# Reading a nanobody interface with ribosomal protein bS20

The target is small ribosomal subunit protein bS20, from Bacteria candidate phyla.

Target sequence: MPIKDAGKKDVRQNERRQVRNLRKKRELHDLIQDFDNAIKDEKFAEAEQMLPTIQKKLDKASNSFLKRGRAQRKVSRLNKRLNTAKASA

Starting nanobody, numbered sequentially along the chain: EVQLVESGGGVVQPGGSLRLSCVASRIISSINSKAWYRQTPGNQRDWLATILRGGDLLYADSVKGRFTVSRDNAKNTVYLQMNSLRPEDTALYYCRDTNTDYWGQGTLVTVSS

Modelled complex:
Amino acid sequence: MPIKDAGKKDVRQNERRQVRNLRKKRELHDLIQDFDNAIKDEKFAEAEQMLPTIQKKLDKASNSFLKRGRAQRKVSRLNKRLNTAKASA
Amino acid sequence: EVQLVESGGGVVQPGGSLRLSCVASRIISSINSKAWYRQTPGNQRDWLATILRGGDLLYADSVKGRFTVSRDNAKNTVYLQMNSLRPEDTALYYCRDTNTDYWGQGTLVTVSS
Repeated sequence: MPIKDAGKKDVRQNERRQVRNLRKKRELHDLIQDFDNAIKDEKFAEAEQMLPTIQKKLDKASNSFLKRGRAQRKVSRLNKRLNTAKASA
Repeated sequence: EVQLVESGGGVVQPGGSLRLSCVASRIISSINSKAWYRQTPGNQRDWLATILRGGDLLYADSVKGRFTVSRDNAKNTVYLQMNSLRPEDTALYYCRDTNTDYWGQGTLVTVSS
């Protein structure tokens, strides 16, 4: 059994994983952008309802491609951003 | 130039149902987040529901369990299914593309006995 055949399978599996992770990173980036836009437009009820969804996706990302400490800091910063914006409105 | 068109509004009895449609022009990406709002005379527009780019659904507490948002990307259309309608749901209903901040003209829903 040539080792090259096993290595080709591993390379393709790694490439598919990288594609999935890039898609999830883009989805998370877009969602956080939507959150920030909602705050800017003073759509606070909509922004508030986004937070559970963002937290869920950040938690899932911390199981794969994002360090858990970064995920928790991001959630904390988004909560603070919303609360500060609501108090200033 | 009209970029979003709402339809499906009308008169319905309490307890009834309506399905609203929001058709977006081809220049608006079908995967953009879309939101539904409503407005009564003398009041600001109230946010009701959003379908996010990833397909996740958000609802205001006032409509959870009664309203459902869905999307047909092939038709560039977002729907609002409204069930168990009440007189206080009477309003002008708007569709918004949250990425471009385009709004439709609104479609009137009247719930009366």

Every structure and binding outcome here is a computed prediction, and nothing was measured.

## CDR2 and its partners in CDR3

Problem (round 1): Does Leu58Tyr in the binder damage the interface?

Solution: Yes, predicted binding suffers greatly, and the starting design remains the template, the best design so far. Leu58, in CDR2, rests against target Gln49 and Met50, whereas the tyrosine variant cannot be placed reliably. This patch may need leucine's particular size and nonpolar shape.

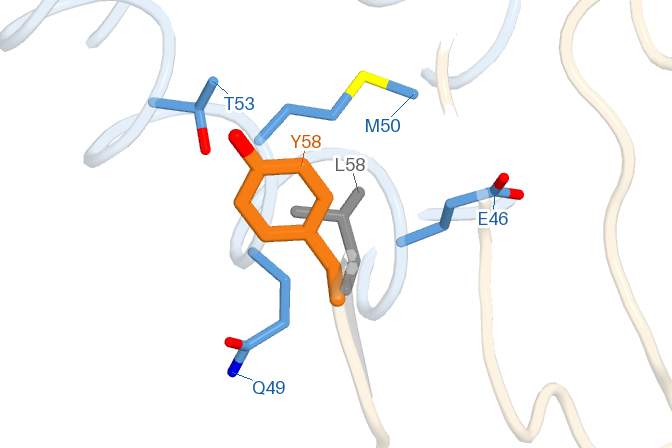
Leu58Tyr is overlaid on the earlier pose near target Gln49 and Met50, with the old side chain gray, the new one orange and target residues blue. These views use one predicted model apiece and draw its polar contacts as dashes; the text follows the consensus of the predictions, so the two can differ.

Problem (round 2): Were the binder to carry Asp56Glu/Asn99Arg, how would it fare against the template?

Solution: Likely better, and it becomes the new template. Glu56 keeps aspartate's salt bridge to target Lys57, its packing against Thr53 and its proximity to like-charged Glu27. In CDR3, Asn99 only grazes target Asp34, while Arg99 reaches Asp30 for a salt bridge. Binder Arg53 also ends up near positive target Arg26. The added bridge may help, but neither mutation is tested alone.

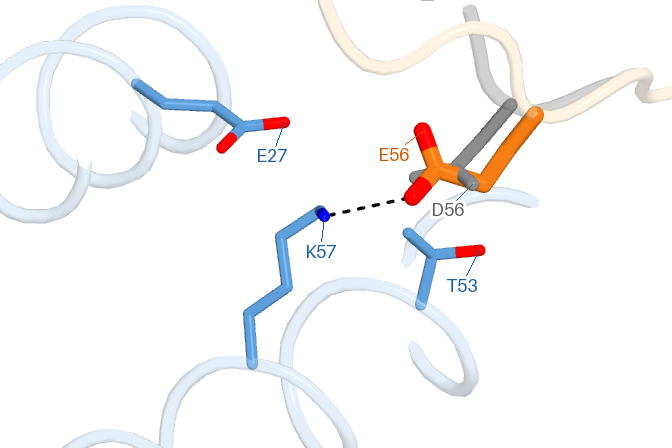
Asp56Glu is shown with target Glu27, Thr53 and Lys57.

Problem (round 3): If we swap in Gly54Asp/Glu56Ala/Arg96Asn, does the binder hold on any differently?

Solution: Yes, its predicted hold weakens, so the template stays. Gly54 brushes target Glu27, Glu56 pairs with target Lys57, and CDR3's Arg96 pairs with target Asp41. None of the replacements makes a steady contact. The pose shifts, and hydrogen bonds to target Lys43 and Asp34 disappear. Losing two salt bridges is a plausible cause.

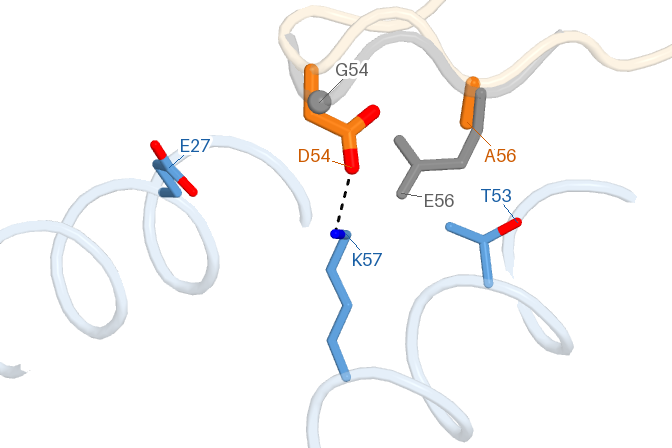
Glu56Ala and Gly54Asp are shown with target Glu27, Thr53 and Lys57.

Problem (round 4): Does Arg53Tyr/Arg99Tyr harm the interface?

Solution: Yes, binding is predicted to fall sharply, and the pair is dropped. Both arginines form salt bridges with target Asp30, and Arg53 also lies against target Glu27. With tyrosines, no dependable pose emerges. Neutral rings presumably serve this acidic patch poorly when no positive partner remains.

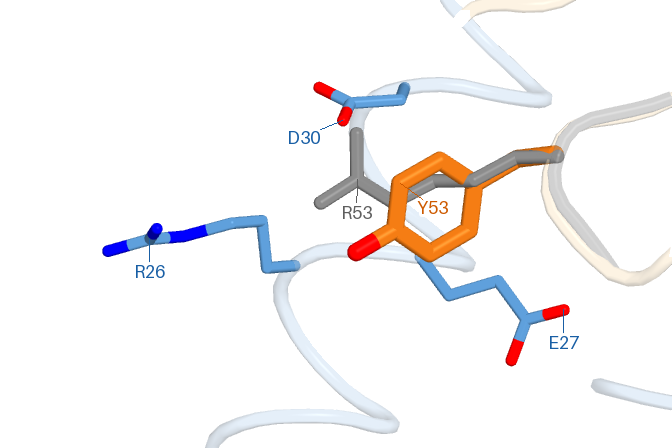
Arg53Tyr is overlaid on the earlier pose beside target Arg26, Glu27 and Asp30.

Problem (round 5): How would Leu52Lys/Glu56Tyr/Arg96Ile compare with the template?

Solution: Likely far worse, so the template is unchanged. Leu52 in CDR2 nestles against target Leu31 and Thr53, while Glu56 and Arg96 pair with target Lys57 and Asp41. The variant has no settled position. It puts a charge at a largely nonpolar contact and removes two charge pairs, and any of these could be responsible.

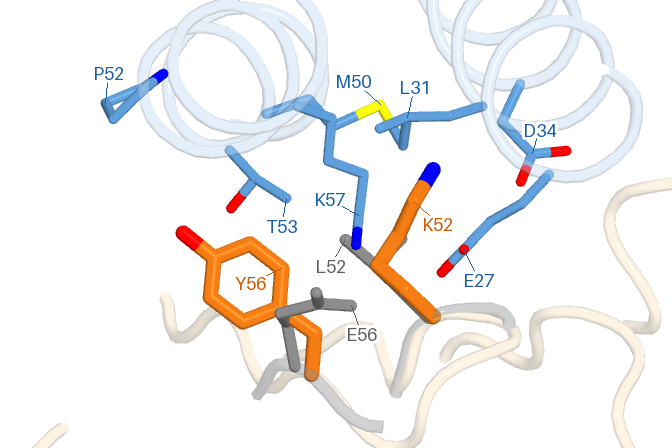
Leu52Lys and Glu56Tyr are overlaid on the earlier pose near target Leu31, Thr53 and Lys57.

Problem (round 6): Does Tyr59Phe change the binder's grip?

Solution: Yes, the modelled grip loosens, and tyrosine stays. Either ring at this CDR2 position makes only glancing contact with target Gln49. Elsewhere, binder Arg96 gains a salt bridge to target Glu46, and framework Arg45 loses a backbone hydrogen bond to target Lys43. These contacts do not clearly explain why removing a hydroxyl hurts.

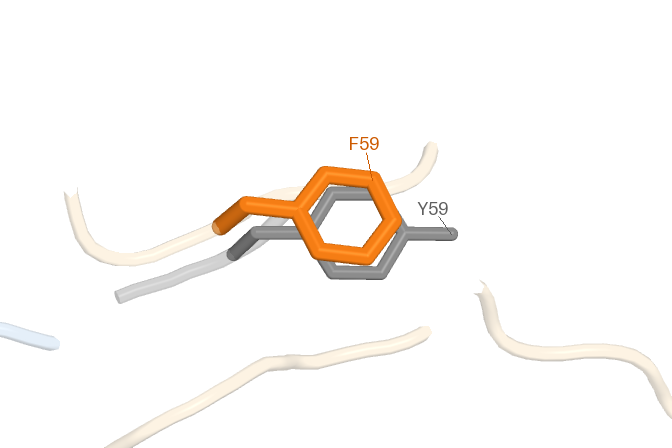
Tyr59Phe is shown with no target residue close enough to draw.

Problem (round 7): Is Leu52Arg/Arg96Lys/Arg99Lys damaging to the interface?

Solution: Yes, severely so in the prediction, and the template stands. The contacts of Leu52 with target Leu31 and Thr53, and the arginine bridges to target Asp41 and Asp30, give way to an uncertain pose. The lysines preserve positive charge, so the charged group at 52 is a natural suspect, though lysine's shorter reach could also matter.

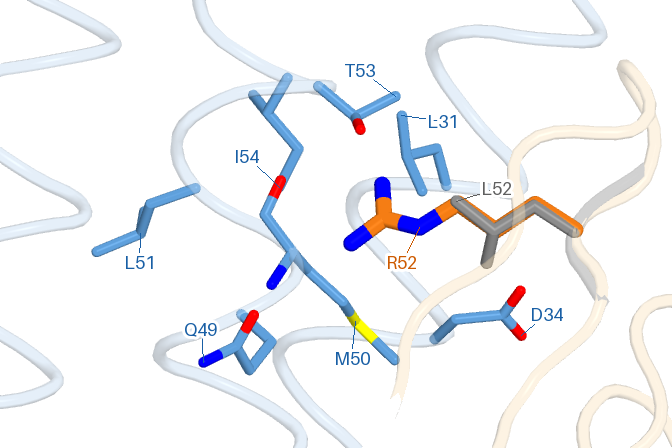
Leu52Arg is overlaid on the earlier pose near target Leu31, Met50 and Thr53.

Problem (round 8): How would a binder with Thr50Pro/Arg53Lys/Thr98Phe fare?

Solution: Likely much worse than the template, which is kept. Thr50 in CDR2 hydrogen-bonds to target Glu46, Thr98 in CDR3 does so to target Asp34, and Arg53 pairs with target Asp30. The variant cannot be positioned with confidence. Both hydroxyls are gone and proline may distort the backbone, but the effects cannot be separated.

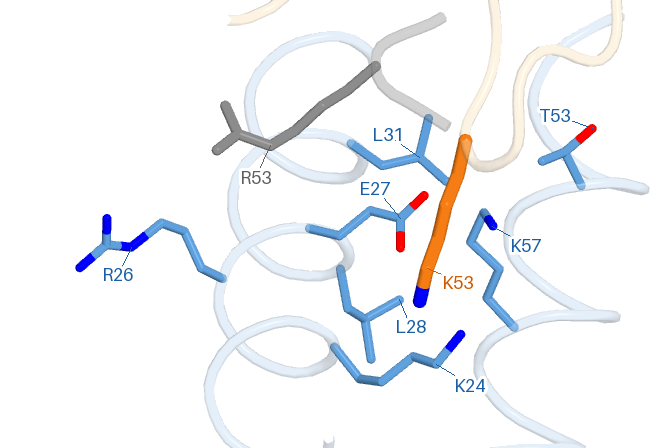
Arg53Lys is overlaid on the earlier pose near target Arg26, Glu27 and Leu31.

Problem (round 9): With Leu52Ala/Arg53Glu/Arg96Ile, does the binder hold on differently?

Solution: Yes, its expected hold is far weaker, and none of these is kept. No trustworthy pose results. Alanine offers target Leu31 and Thr53 less surface than leucine, glutamate would repel arginine's former partner, target Asp30, and isoleucine cannot form a salt bridge with target Asp41. All three may contribute.

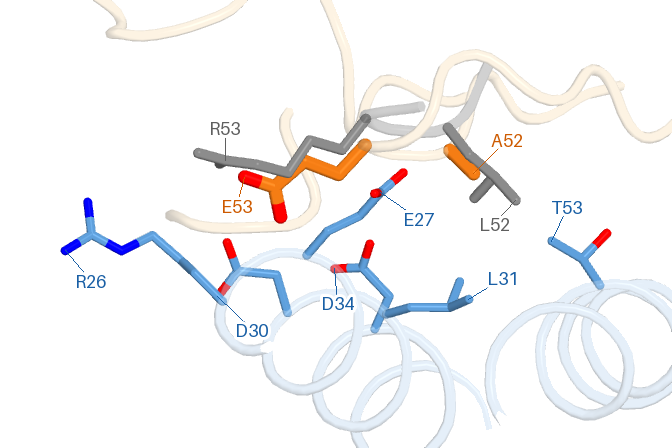
Arg53Glu and Leu52Ala are overlaid on the earlier pose near target Glu27, Asp30, Leu31 and Thr53.

## Target Asp41, Lys57 and the surface between them

Problem (round 10): Does Asp101Asn hurt the interface?

Solution: No, it likely benefits binding, and the variant becomes the template. Asp101 in CDR3 sits near target Asp41, negative facing negative. Asparagine has a similar shape without the charge and settles against that residue, suggesting that repulsion is relieved. Binder Leu52 gains contact with target Met50, and Arg96 with target Lys43 and Glu46, although binder Arg45, Trp47 and Thr50 each lose a contact.

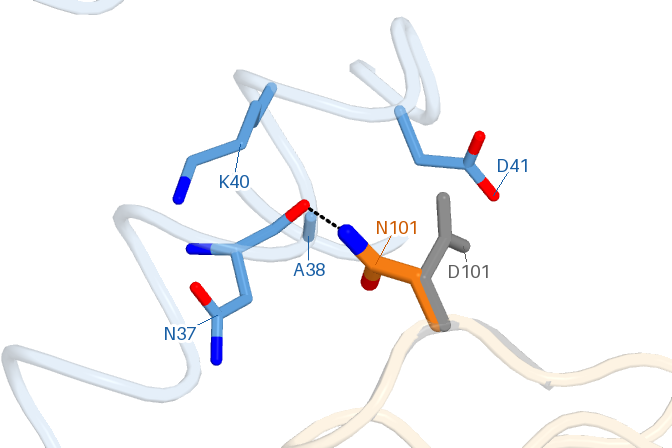
Asp101Asn is shown near target Asn37, Ala38, Lys40 and Asp41, with the old binder overlaid on the new pose.

Problem (round 11): Where would Glu56Ser leave the binder relative to the template?

Solution: Likely far behind, so glutamate stays. Glu56 lies against target Thr53 and forms a salt bridge with Lys57. The short, neutral serine scarcely reaches Thr53 and loses the bridge. This single mutation suggests that those contacts outweigh any repulsion from nearby target Glu27.

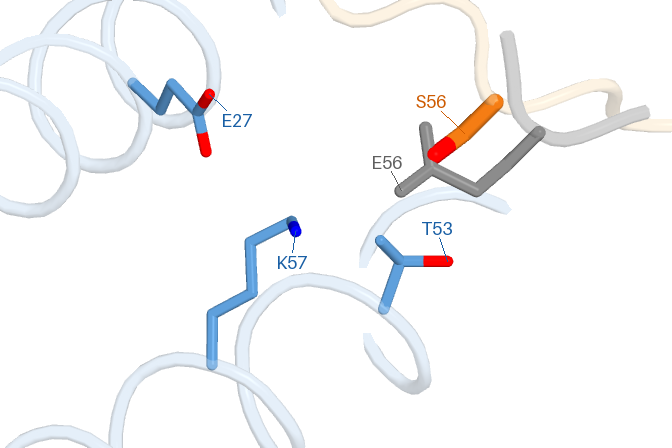
Glu56Ser is shown with target Glu27, Thr53 and Lys57.

Problem (round 12): If we introduce Ser33Thr/Lys34Arg/Thr98Tyr, does the hold change?

Solution: Yes, the binder is predicted to hold on better, and all three enter the template. In CDR1, Thr33 keeps serine's hydrogen bond to target Asp34 and adds packing, while binder position 34 has no steady contact before or after.

Thr98 offers a backbone hydrogen bond to target Asn37. Tyr98 instead spreads across target Asp34, Asn37, Ala38, Glu46 and Met50 and hydrogen-bonds to Glu46. Framework Arg45 and Trp47 regain contacts, and Arg96 gives up those with target Lys43 and Glu46. A broad ring with a polar tip seems suited to this mixed surface, though its contribution is not isolated.

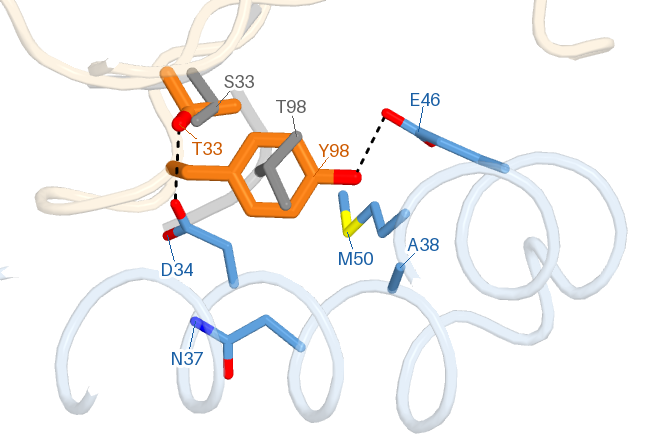
Thr98Tyr and Ser33Thr are shown with target Asp34, Asn37, Ala38, Glu46 and Met50.

## Around target Glu46, Met50 and Asp30

Problem (round 13): Does Ala35Leu/Thr50His damage the interface?

Solution: Yes, predicted binding drops steeply, and the template is retained. Ala35 in CDR1 lightly touches target Glu46, and Thr50 hydrogen-bonds to it. The variant's placement is unreliable. Larger side chains may crowd a site that binder Tyr37, Trp47 and Tyr98 also contact, or disrupt the threonine's bond.

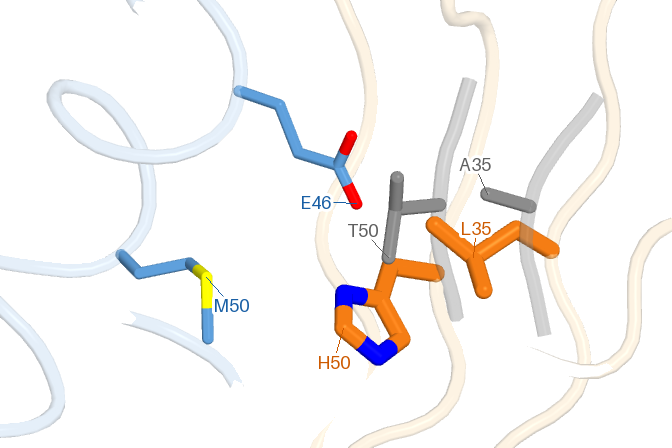
Thr50His and Ala35Leu are shown with target Glu46 and Met50.

Problem (round 14): How would Leu58Asn/Asn101His fare against the template?

Solution: Likely far worse, and both are discarded. Leu58 packs against target Gln49 and Met50, while Asn101 by now only skims target Asp41. No convincing pose is found for the variant. Asparagine is near leucine in size but polar, which may suit methionine poorly, although the histidine could share the blame.

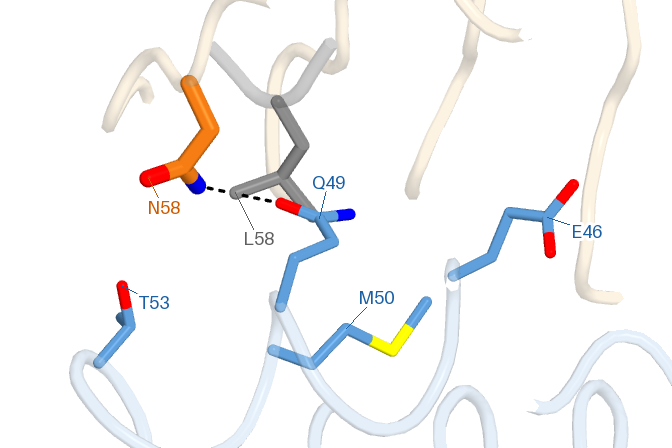
Leu58Asn is shown with target Glu46, Gln49, Met50 and Thr53.

Problem (round 15): Does swapping in Thr33Gly/Thr50Phe/Arg99Phe alter the grip?

Solution: Yes, the predicted grip is much poorer, so the template stays. Thr33 and Thr50 hydrogen-bond to target Asp34 and Glu46, and Arg99 engages target Asp30 and Gln33. The variant lacks a well-defined pose. None of the new side chains can donate a hydrogen bond, which may leave these polar target groups short of partners.

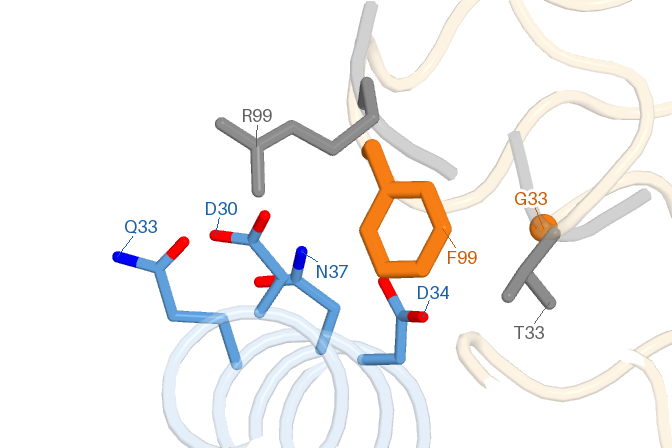
Arg99Phe and Thr33Gly are overlaid on the earlier pose near target Asp30, Gln33, Asp34 and Asn37.

Problem (round 16): Does the interface suffer with Leu52Arg/Tyr98Val?

Solution: Yes, likely a great deal, and neither is adopted. Leu52 now contacts target Leu31, Met50 and Thr53, and Tyr98 spans target Asp34 to Met50. The model cannot settle on a pose for the variant. Arginine brings charge to a greasy patch, and valine lacks tyrosine's reach and hydroxyl, so either could explain the loss.

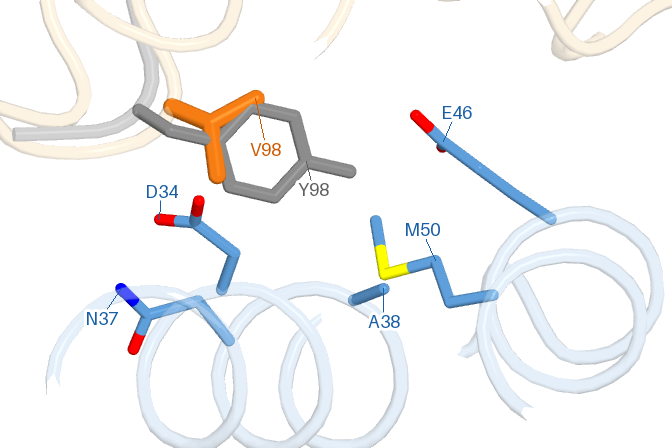
Tyr98Val is overlaid on the earlier pose with target Asp34, Asn37, Ala38, Glu46 and Met50.

Problem (round 17): Were the binder to carry Tyr59Asn/Arg99Ser, how would it compare?

Solution: Likely on par with the template, which is kept. Position 59 hydrogen-bonds to target Gln49 through its backbone, and asparagine preserves that. Ser99 loses arginine's contacts with target Asp30 and Gln33, while binder Arg53 moves its salt bridge from target Asp30 to Asp34. Arg99 therefore looks dispensable in this setting, perhaps because Arg53 still engages the acidic patch.

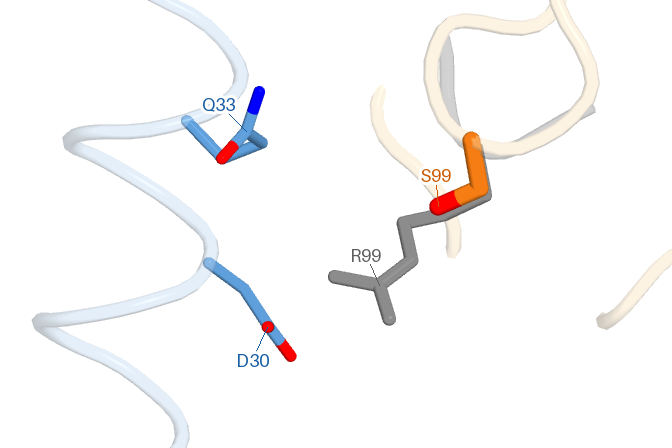
Arg99Ser is shown with target Asp30 and Gln33.

Problem (round 18): With Leu58Trp, does the binder hold the target any differently?

Solution: Yes, its computed hold is far weaker, and leucine stays. Leucine's packing against target Gln49 and Met50 gives way to an unresolved pose. As with tyrosine, the ring is probably the wrong size and shape for this spot.

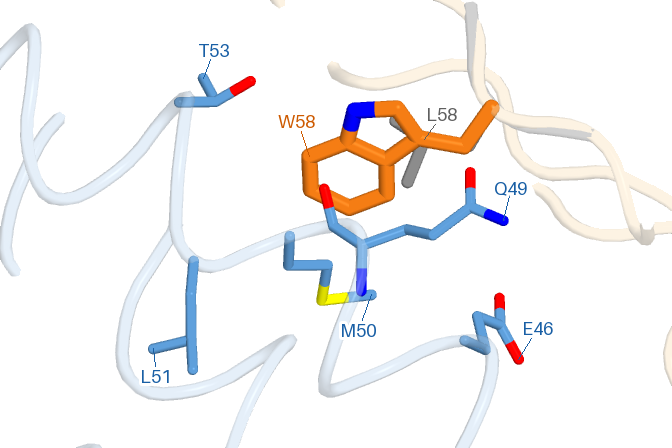
Leu58Trp is overlaid on the earlier pose near target Glu46, Gln49, Met50 and Thr53.

## The whole interface

The best design is the round 12 template, carrying Ser33Thr/Lys34Arg/Asp56Glu/Thr98Tyr/Asn99Arg/Asp101Asn. It is predicted to bind far better than the start, with a confidently modelled interface.

Final sequence: EVQLVESGGGVVQPGGSLRLSCVASRIISSINTRAWYRQTPGNQRDWLATILRGGELLYADSVKGRFTVSRDNAKNTVYLQMNSLRPEDTALYYCRDYRTNYWGQGTLVTVSS

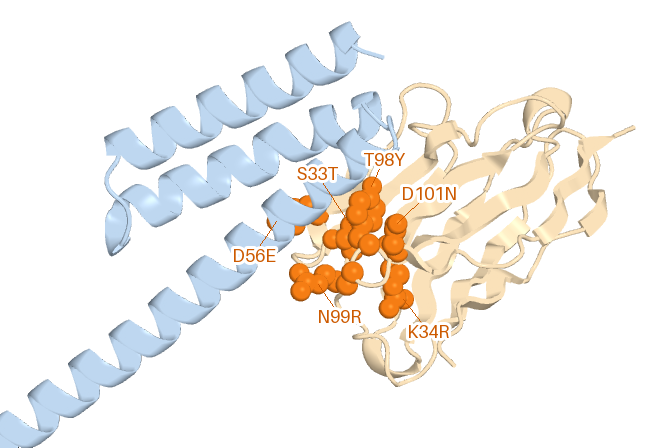
The final complex shows the target in pale blue, the binder in pale orange and side chains that differ from the start as orange spheres.

## What bS20 wants from a binder

The predictions favor matched charges along this mostly helical surface: binder Glu56 opposite target Lys57, Arg96 opposite target Asp41, and Arg53 at the acidic patch of target Asp30 and Asp34. Arg99 adds a bridge but appears replaceable. Binder position 101 does better as neutral asparagine than as aspartate.

They also favor leucines at binder positions 52 and 58, flanking target Met50, and a broad tyrosine at 98. Target Glu46 takes hydrogen bonds from binder Tyr37, Trp47, Thr50 and Tyr98, while Thr33 supplies one to target Asp34.

Single mutations argue against large rings at binder position 58, serine at 56 and phenylalanine at 59. Combined mutations suggest, less firmly, avoiding charge at 52, bulk at 35 and 50, and the loss of arginine at 53 or 96.